# A Nanobody Against the Strand-and-Helix Face of a Bacteroidales Metal Transporter

The target was a protein from Bacteroidales annotated as a metal transporter, and the chain used here may be only one domain of it.

Target sequence: MKSILIVEDDITFGMMLKTWLSKKGFQVSSVSTIARAQKYIEVQTVDLILSDLRLPDQEGIDLLKWMNKEQIAIPLIIMTGYADIQSAVQAIKLGAGDI

The site combined three surfaces. One helix offered I61, L64, K65 and N68, and another offered S87, A88, Q90, A91, L94 and G95. Between them ran a strand, L76 to M79, edged by loops carrying L53, R54, A73, P75, T80, A83 and D84. Much of this was greasy, with charges at the rim: R54 and K65 positive, D84 negative.

The binder was a nanobody, numbered straight along its chain.

Starting nanobody: QVQLQESGGGLVQAGGSLRLSCAASERISDRFAVGWFRQGPGKEREFAAAIILALDSTYYADSVKGRFTISRDNDKNTVYLQMNSLKPDDTAVYYCAAALSYLVRGDKITLIPDYWGQGTQVTVSS

Folding the sequences together gives this model.
Amino acid sequence: MKSILIVEDDITFGMMLKTWLSKKGFQVSSVSTIARAQKYIEVQTVDLILSDLRLPDQEGIDLLKWMNKEQIAIPLIIMTGYADIQSAVQAIKLGAGDI
Amino acid sequence: QVQLQESGGGLVQAGGSLRLSCAASERISDRFAVGWFRQGPGKEREFAAAIILALDSTYYADSVKGRFTISRDNDKNTVYLQMNSLKPDDTAVYYCAAALSYLVRGDKITLIPDYWGQGTQVTVSS
């Protein structure tokens, strides 16, 4: 079972994504800050990260910088704001290959 | 609304060089990744190169790596594609694209373009 980490602070959008992805057979976890995402990645297996562009503590780009510096090669999707479910699905299909 | 216009295409002999420009109608936010795609005769459009503006991180398709260089000017209104050591297989219409959403996986990027240019023809003769 492939594991997806969602990094976004909008509870409603996060719950919709989690529900949809769980129905597709993924194990889904959600955190609301870049700092929490970093800690999660260091101790848990993650196959794909979906990050909002802006988070309360940092930006999704800052997570990419950190991952590059730490040589972490987990696929990372950067998304703008309140993308609808359709846009998020398209990005995840590109990142996960055959969802 | 951002409008993208490519220029710098033309006819060049194999081994030659061209520099493509992608001019934006207004300043492009650093939140964008900007890239170049190309479509050869009878082929599907394919990724060539991209730059994440906030990081100046660059990405290239394997077929152009080492020969093409993507860059931008300091005011961020123009992105360039320097194409060296051109081959007949590089013949294509080259499109500029700008994307707010993108996937990074190691040294590879996949753009989800929000805006496209009209294209500029590059023809490489043998």

Its long third loop, CDR3, did most of the work. Y102 and V104 paired backbone to backbone with I78 and L76, while L103 sat among P75, L76, I77, L94 and G95. CDR1 and CDR2 reached the rim through R31 and L55. Every structure and every verdict below came from computation on modelled interfaces; nothing was measured at the bench.

## The CDR3 loop and the CDR1 rim

The first mutant carried three CDR3 swaps: L100F, G106D and I112W. L100 had rested against T80, I112 had covered A91 and L94, and G106 had made no lasting contact. Against the target, this trio made for a much worse binder, by prediction. The model gave no trustworthy placement for the new side chains, so contacts could not explain the drop. One plausible reason is that two larger aromatic rings were too bulky for the space, but the three swaps were not separated.

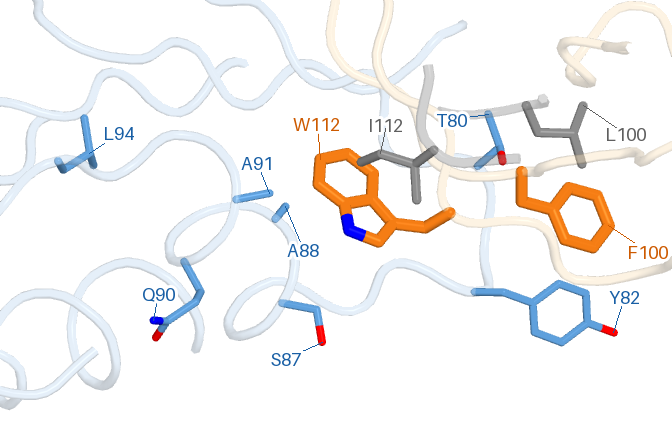
Close-up of L100F and I112W near T80, A91 and L94, with the old side chains in gray, the new ones in orange and the target's residues in blue. Each close-up shows one of several predicted models, with close polar atoms joined by dashes; a bond that most other predictions lack is treated as absent in the text.

The next mutant held one swap, R31Y, in CDR1. R31 lay against L53 and R54 of the target, its positive charge close to R54's own. Against the running best, the R31Y variant was predicted to lose on affinity. That was a surprise on charge alone, since tyrosine removes the like-charge pairing. Its placement was not reliable, so the reason stayed open. R31 was kept.

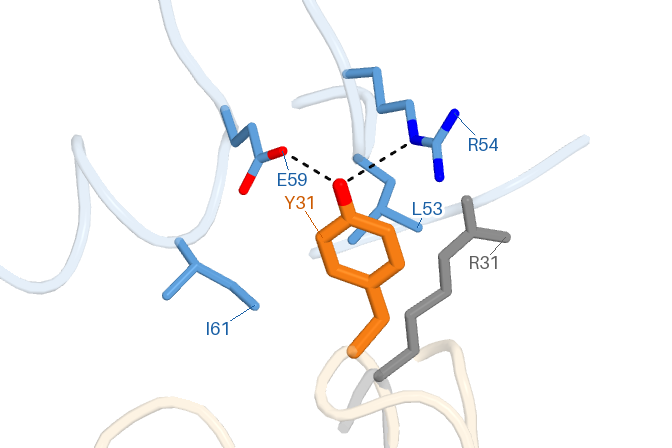
Close-up of R31Y beside L53, R54, E59 and I61.

## The K65 side and the strand edge

Then came L55D in CDR2 with R105N in CDR3. L55 had touched I61, L64 and K65; R105 had leaned on P75. The binder with L55D and R105N should, by prediction, bind the target more avidly than the running best, and both swaps were carried forward. D55 kept I61 and K65 but gave up L64, N105 stayed on P75, and the neighboring I52 now reached I61. An acid beside K65 offers opposite charge, which probably helped, though the pair was never split.

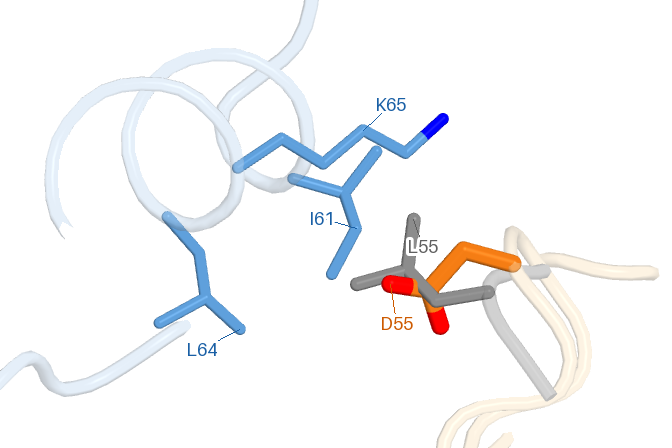
Close-up of L55D facing I61, L64 and K65.

The following mutant combined L100G, S101D and L103N. L100 touched T80, S101 touched M79, and L103 filled the greasy patch from P75 to G95. L100G, S101D and L103N together — predicted call: far worse. No dependable pose came back. A likely contributor was N103, because a polar amide is a poor match for L76, I77 and L94, but the other two swaps may share the blame.

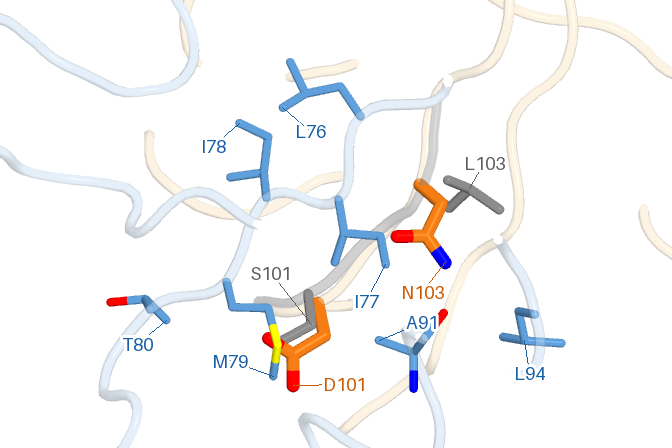
Close-up of S101D and L103N, laid onto the earlier design's pose, near L76, I77, M79 and L94.

Next were S101T and Y102F, neighbors in CDR3. S101 sat on M79; Y102 lay on I78 and shared a backbone hydrogen bond with it. Should the binder carry S101T and Y102F, the prediction was that its affinity for the target would rise, so both entered the running best. F102 held on to I78 and to the backbone bond, which never needed the tyrosine's hydroxyl. T101 moved its contact to S87, and I112 gained S87 while losing L94. Dropping a polar group over greasy I78 is a reasonable explanation, though T101 may have contributed.

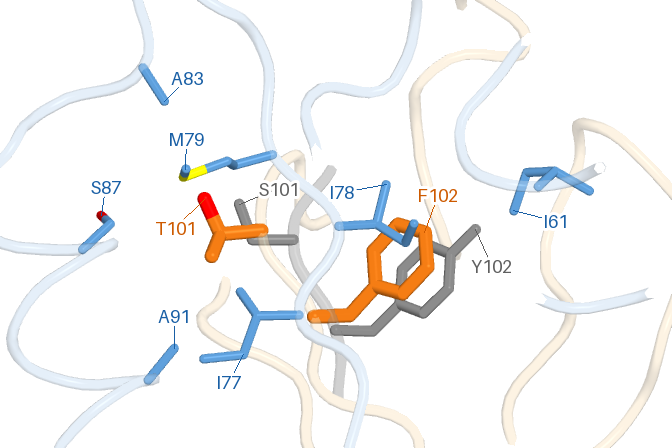
Close-up of S101T and Y102F near I78, M79 and S87.

Another mutant joined D55V and S57L in CDR2 to I112L in CDR3. D55 touched I61 and K65, S57 had no steady partner, and I112 covered S87, Q90 and A91. Mutant: D55V, S57L, I112L; predicted classification: affinity-reducing. V55 kept both its neighbors and L57 picked up L64. L112 regained L94 but let go of S87, while T101 also lost S87 and L103 lost L94. V55 could no longer offer K65 an opposite charge, which may explain part of the loss.

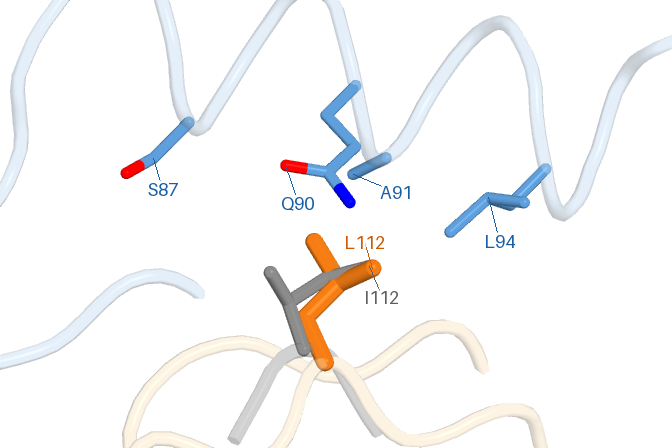
Close-up of I112L near S87, Q90, A91 and L94.

## The greasy patch under L103

The next mutant had D30S in CDR1, I52L in CDR2 and L103K in CDR3. D30 formed a salt bridge with the target's R54, I52 grazed I61, and L103 still filled its patch. Against the target, the three swaps made for a much worse binder, by prediction. No reliable pose was available. Lysine's charge is a poor fit among P75, I77 and L94, so K103 was a natural suspect, though not a proven one.

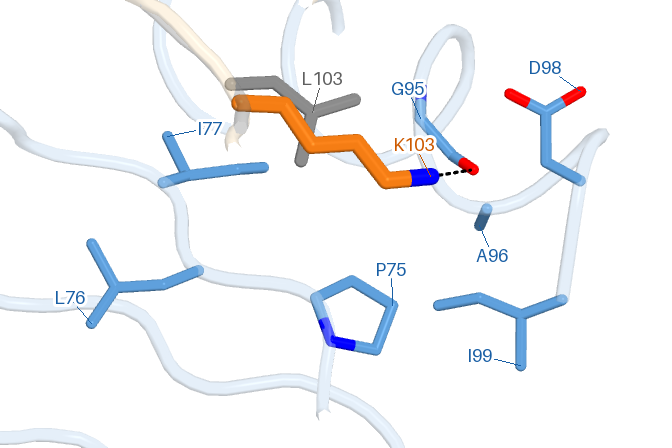
Close-up of L103K near P75, L76, I77 and G95.

L100I and L103M were tried together. L100 touched T80, and L103 had the same five neighbors as before. Against the running best, the L100I and L103M variant was predicted to lose on affinity. I100 kept T80, but M103 kept only P75, I77 and G95, missing L76 and L94. That thinner greasy contact may account for the loss.

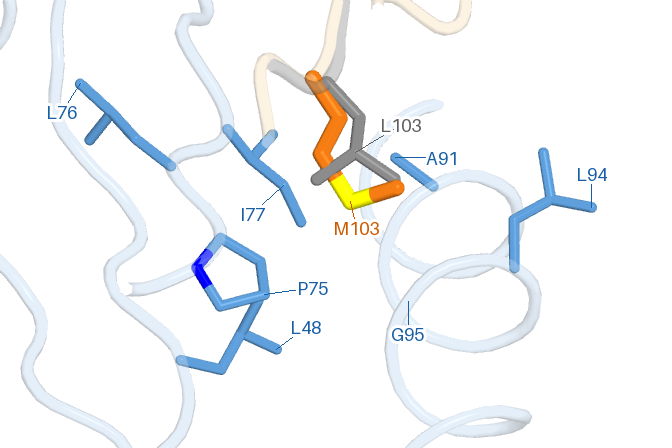
Close-up of L103M near P75, L76, I77, L94 and G95.

Three CDR3 swaps followed: A99S, N105Q and I112F. A99 had no steady contact, N105 leaned on P75, and I112 covered S87, Q90 and A91. The binder with A99S, N105Q and I112F should, by prediction, bind the target more avidly than the running best, and all three were carried forward. F112 kept its partners and added L94. Q105 stayed on P75, and its side chain formed a hydrogen bond with the backbone of A73. S99 still touched nothing steadily. The likely gain was a broad, greasy ring over A91 and L94, perhaps aided by Q105.

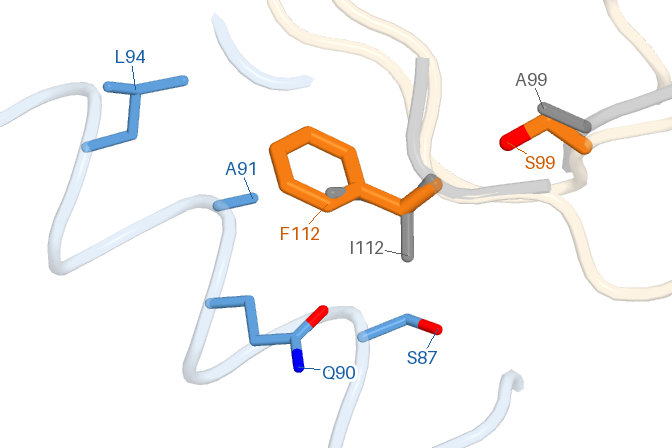
Close-up of A99S and I112F near S87, Q90, A91 and L94.

L103F then arrived with G106L. L103 now touched P75, I77, L94 and G95, while G106 only brushed N68. L103F with G106L — predicted call: far worse. The pose was not dependable. Both swaps added bulk, so crowding is a fair guess, but no contact could confirm it.

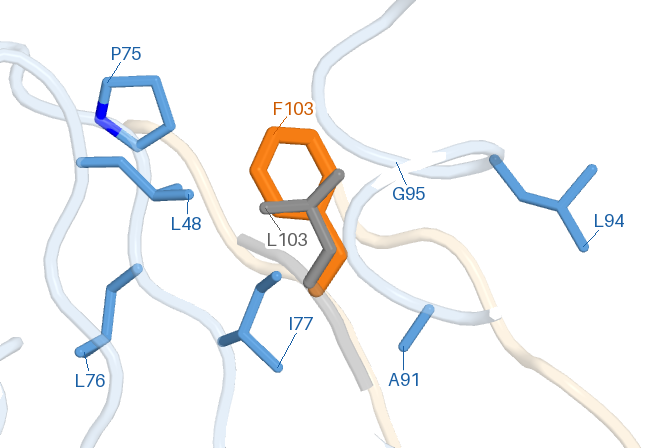
Close-up of L103F near P75, I77, L94 and G95.

Y59F in CDR2 was paired with L103I. Y59 made a glancing contact with L64, and L103 sat in its usual patch. Should the binder carry Y59F and L103I, its affinity for the target was predicted to fall sharply. Again the model offered no firm placement. Isoleucine is as greasy as leucine and about the same size, differing in where it branches, so neither size nor polarity explained the result.

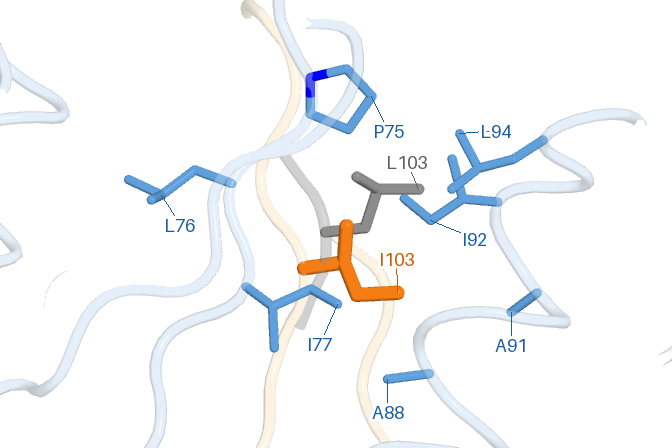
Close-up of L103I near P75, L76, I77, A91 and L94.

## The helix face at A91 and L94

The next mutant paired Q105R with F112I. Q105 touched P75 and bonded to the backbone of A73; F112 spread over S87, Q90, A91 and L94. Mutant: Q105R, F112I; predicted classification: affinity-reducing. R105 stayed on P75 but traded its A73 bond for one to the backbone of G95. I112 kept only S87 and Q90, and F102 lost I61. The smaller isoleucine probably left A91 and L94 less well covered.

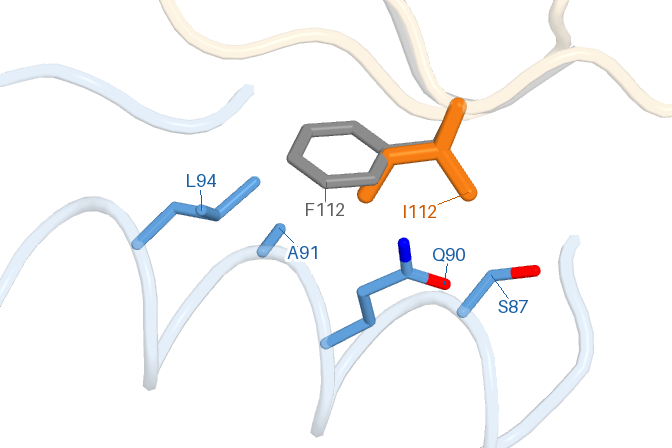
Close-up of F112I near S87, Q90, A91 and L94.

D30S and L103M now appeared as a pair. D30 held its salt bridge with R54, and L103 touched P75, I77, L94 and G95. Against the target, D30S and L103M made for an essentially unchanged binder, by prediction, and the running best stayed as it was. S30 replaced the salt bridge with a hydrogen bond to R54, and M103 kept all four of leucine's neighbors. Methionine is greasy and flexible, which may be why it could stand in here.

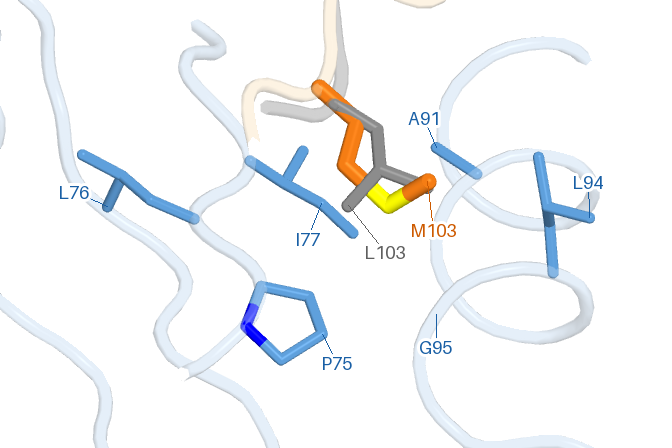
Close-up of L103M near P75, I77, L94 and G95.

L103F came back, this time with F112Y. L103 had those same four neighbors, and F112 covered the helix at S87, Q90, A91 and L94. Against the running best, the L103F and F112Y variant was predicted to lose heavily on affinity. No trustworthy pose emerged. Tyrosine would bring a hydroxyl toward greasy A91 and L94, and F103 adds bulk; either might have hurt.

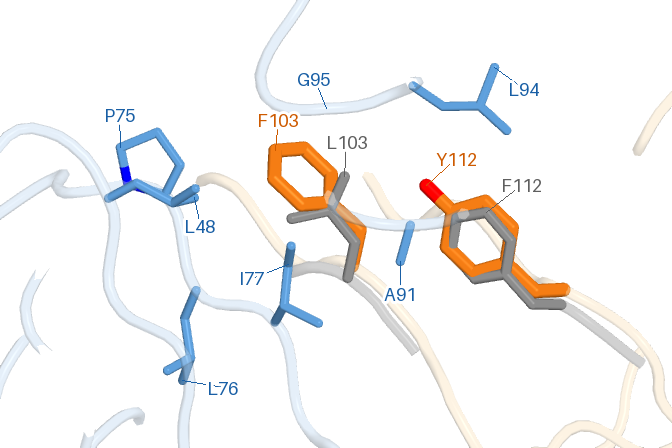
Close-up of L103F and F112Y near P75, I77, A91 and L94.

## The D84 corner and the strand

D114R was a lone swap near the end of CDR3. D114 had sat close to the target's D84, acid near acid. The binder with D114R should, by prediction, bind the target more avidly than the running best, and the swap was carried forward. R114 only skimmed A83, so new contact was not the story. Relief of the repulsion from D84 was the likelier reason, and here the credit belonged to one swap.

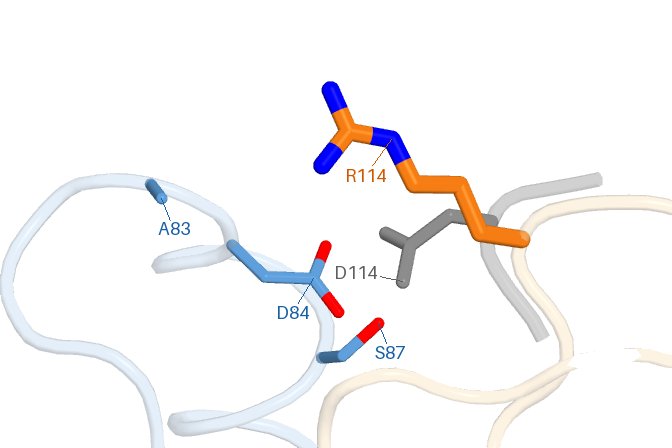
Close-up of D114R near A83, D84 and S87.

Next, T101N was combined with L103I. T101 made a hydrogen bond to D84 and rested on S87; L103 kept its four neighbors. T101N with L103I — predicted call: far worse. Yet N101 looked busy, touching M79, S87 and A88, with hydrogen bonds to S87 and to the backbones of T80 and D84. I103 lost P75 and G95 while gaining A91, and F112 regained L94. The lost greasy contact at position 103 may have outweighed the added polar bonds.

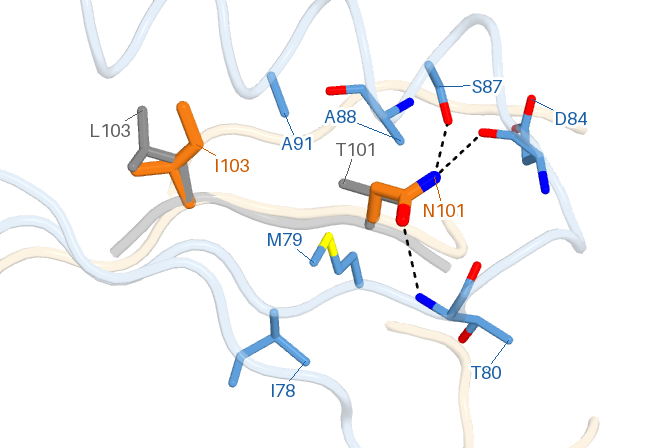
Close-up of T101N and L103I near M79, T80, D84, S87 and A91.

The last mutant held D55Y, F102S and L103Y. D55 touched I61 and K65, F102 covered I61 and I78, and L103 filled its patch. Should the binder carry all three, its affinity for the target was predicted to fall sharply. Y55 gained L53, E59 and I78, plus hydrogen bonds to the backbones of L53 and G60, but left K65. S102 kept only the backbone bond to I78. Y103 held P75 and found I92, but lost I77, L94 and G95. R114 did form a salt bridge with D84, while T101 lost its bond there. Serine is too small and polar to cover I61 and I78, which probably cost a good deal.

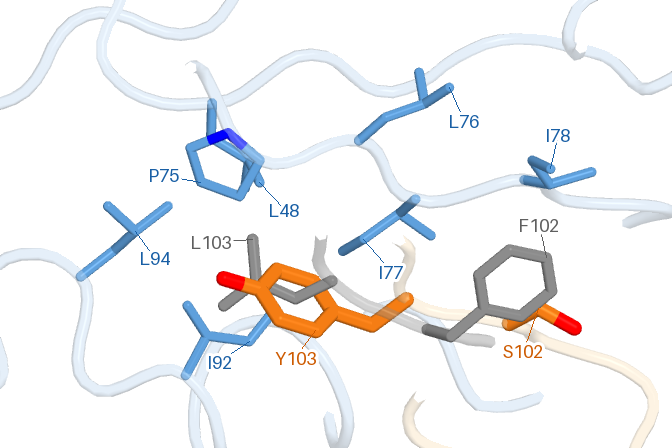
Close-up of F102S and L103Y near P75, I77, I78, I92 and L94.

The overall best was therefore the D114R mutant, predicted to bind far better than the start. It carried L55D, A99S, S101T, Y102F, R105Q, I112F and D114R.

Final nanobody: QVQLQESGGGLVQAGGSLRLSCAASERISDRFAVGWFRQGPGKEREFAAAIILADDSTYYADSVKGRFTISRDNDKNTVYLQMNSLKPDDTAVYYCAASLTFLVQGDKITLFPRYWGQGTQVTVSS

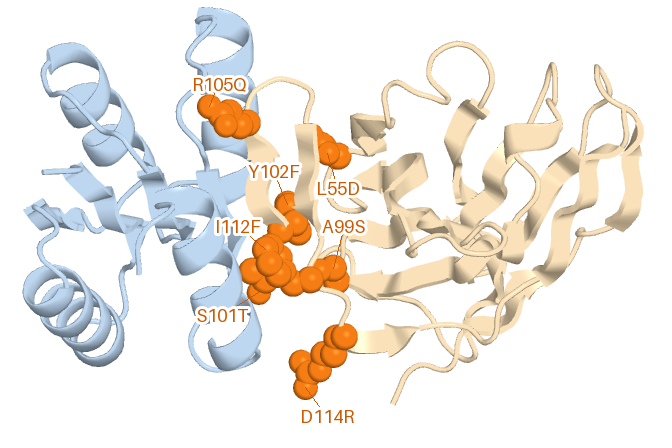
The whole final complex, with the target in pale blue, the binder in pale orange and the side chains that differ from the start as orange spheres.

## What this target wants from a binder

The predictions favored a greasy CDR3 core. Position 103 should be leucine, set among P75, I77, L94 and G95. Methionine came closest to replacing it, while asparagine, lysine, phenylalanine, isoleucine and tyrosine all sat in much weaker mutants, always with company. Position 112 favored phenylalanine over A91 and L94; isoleucine and leucine appeared in weaker mutants, as did tryptophan and tyrosine, again never alone.

At 102, a flat aromatic suited I61 and I78, and serine is best avoided. V104, never varied, paired with L76 and touched L64.

Around that core, charge should answer charge. An acid at 55 suited K65, and arginine at 114 was favored over an acid near D84, the clearest lesson because that swap stood alone. Threonine at 101 and glutamine at 105 added modest polar contacts, though their separate worth is unknown. R31 was better kept than turned into tyrosine, for reasons the model did not show. At 30, aspartate and serine both seemed workable against R54.

The main things to avoid are polar or charged groups in the 103 patch, extra bulk there, and the assumption that more hydrogen bonds will make up for lost greasy contact.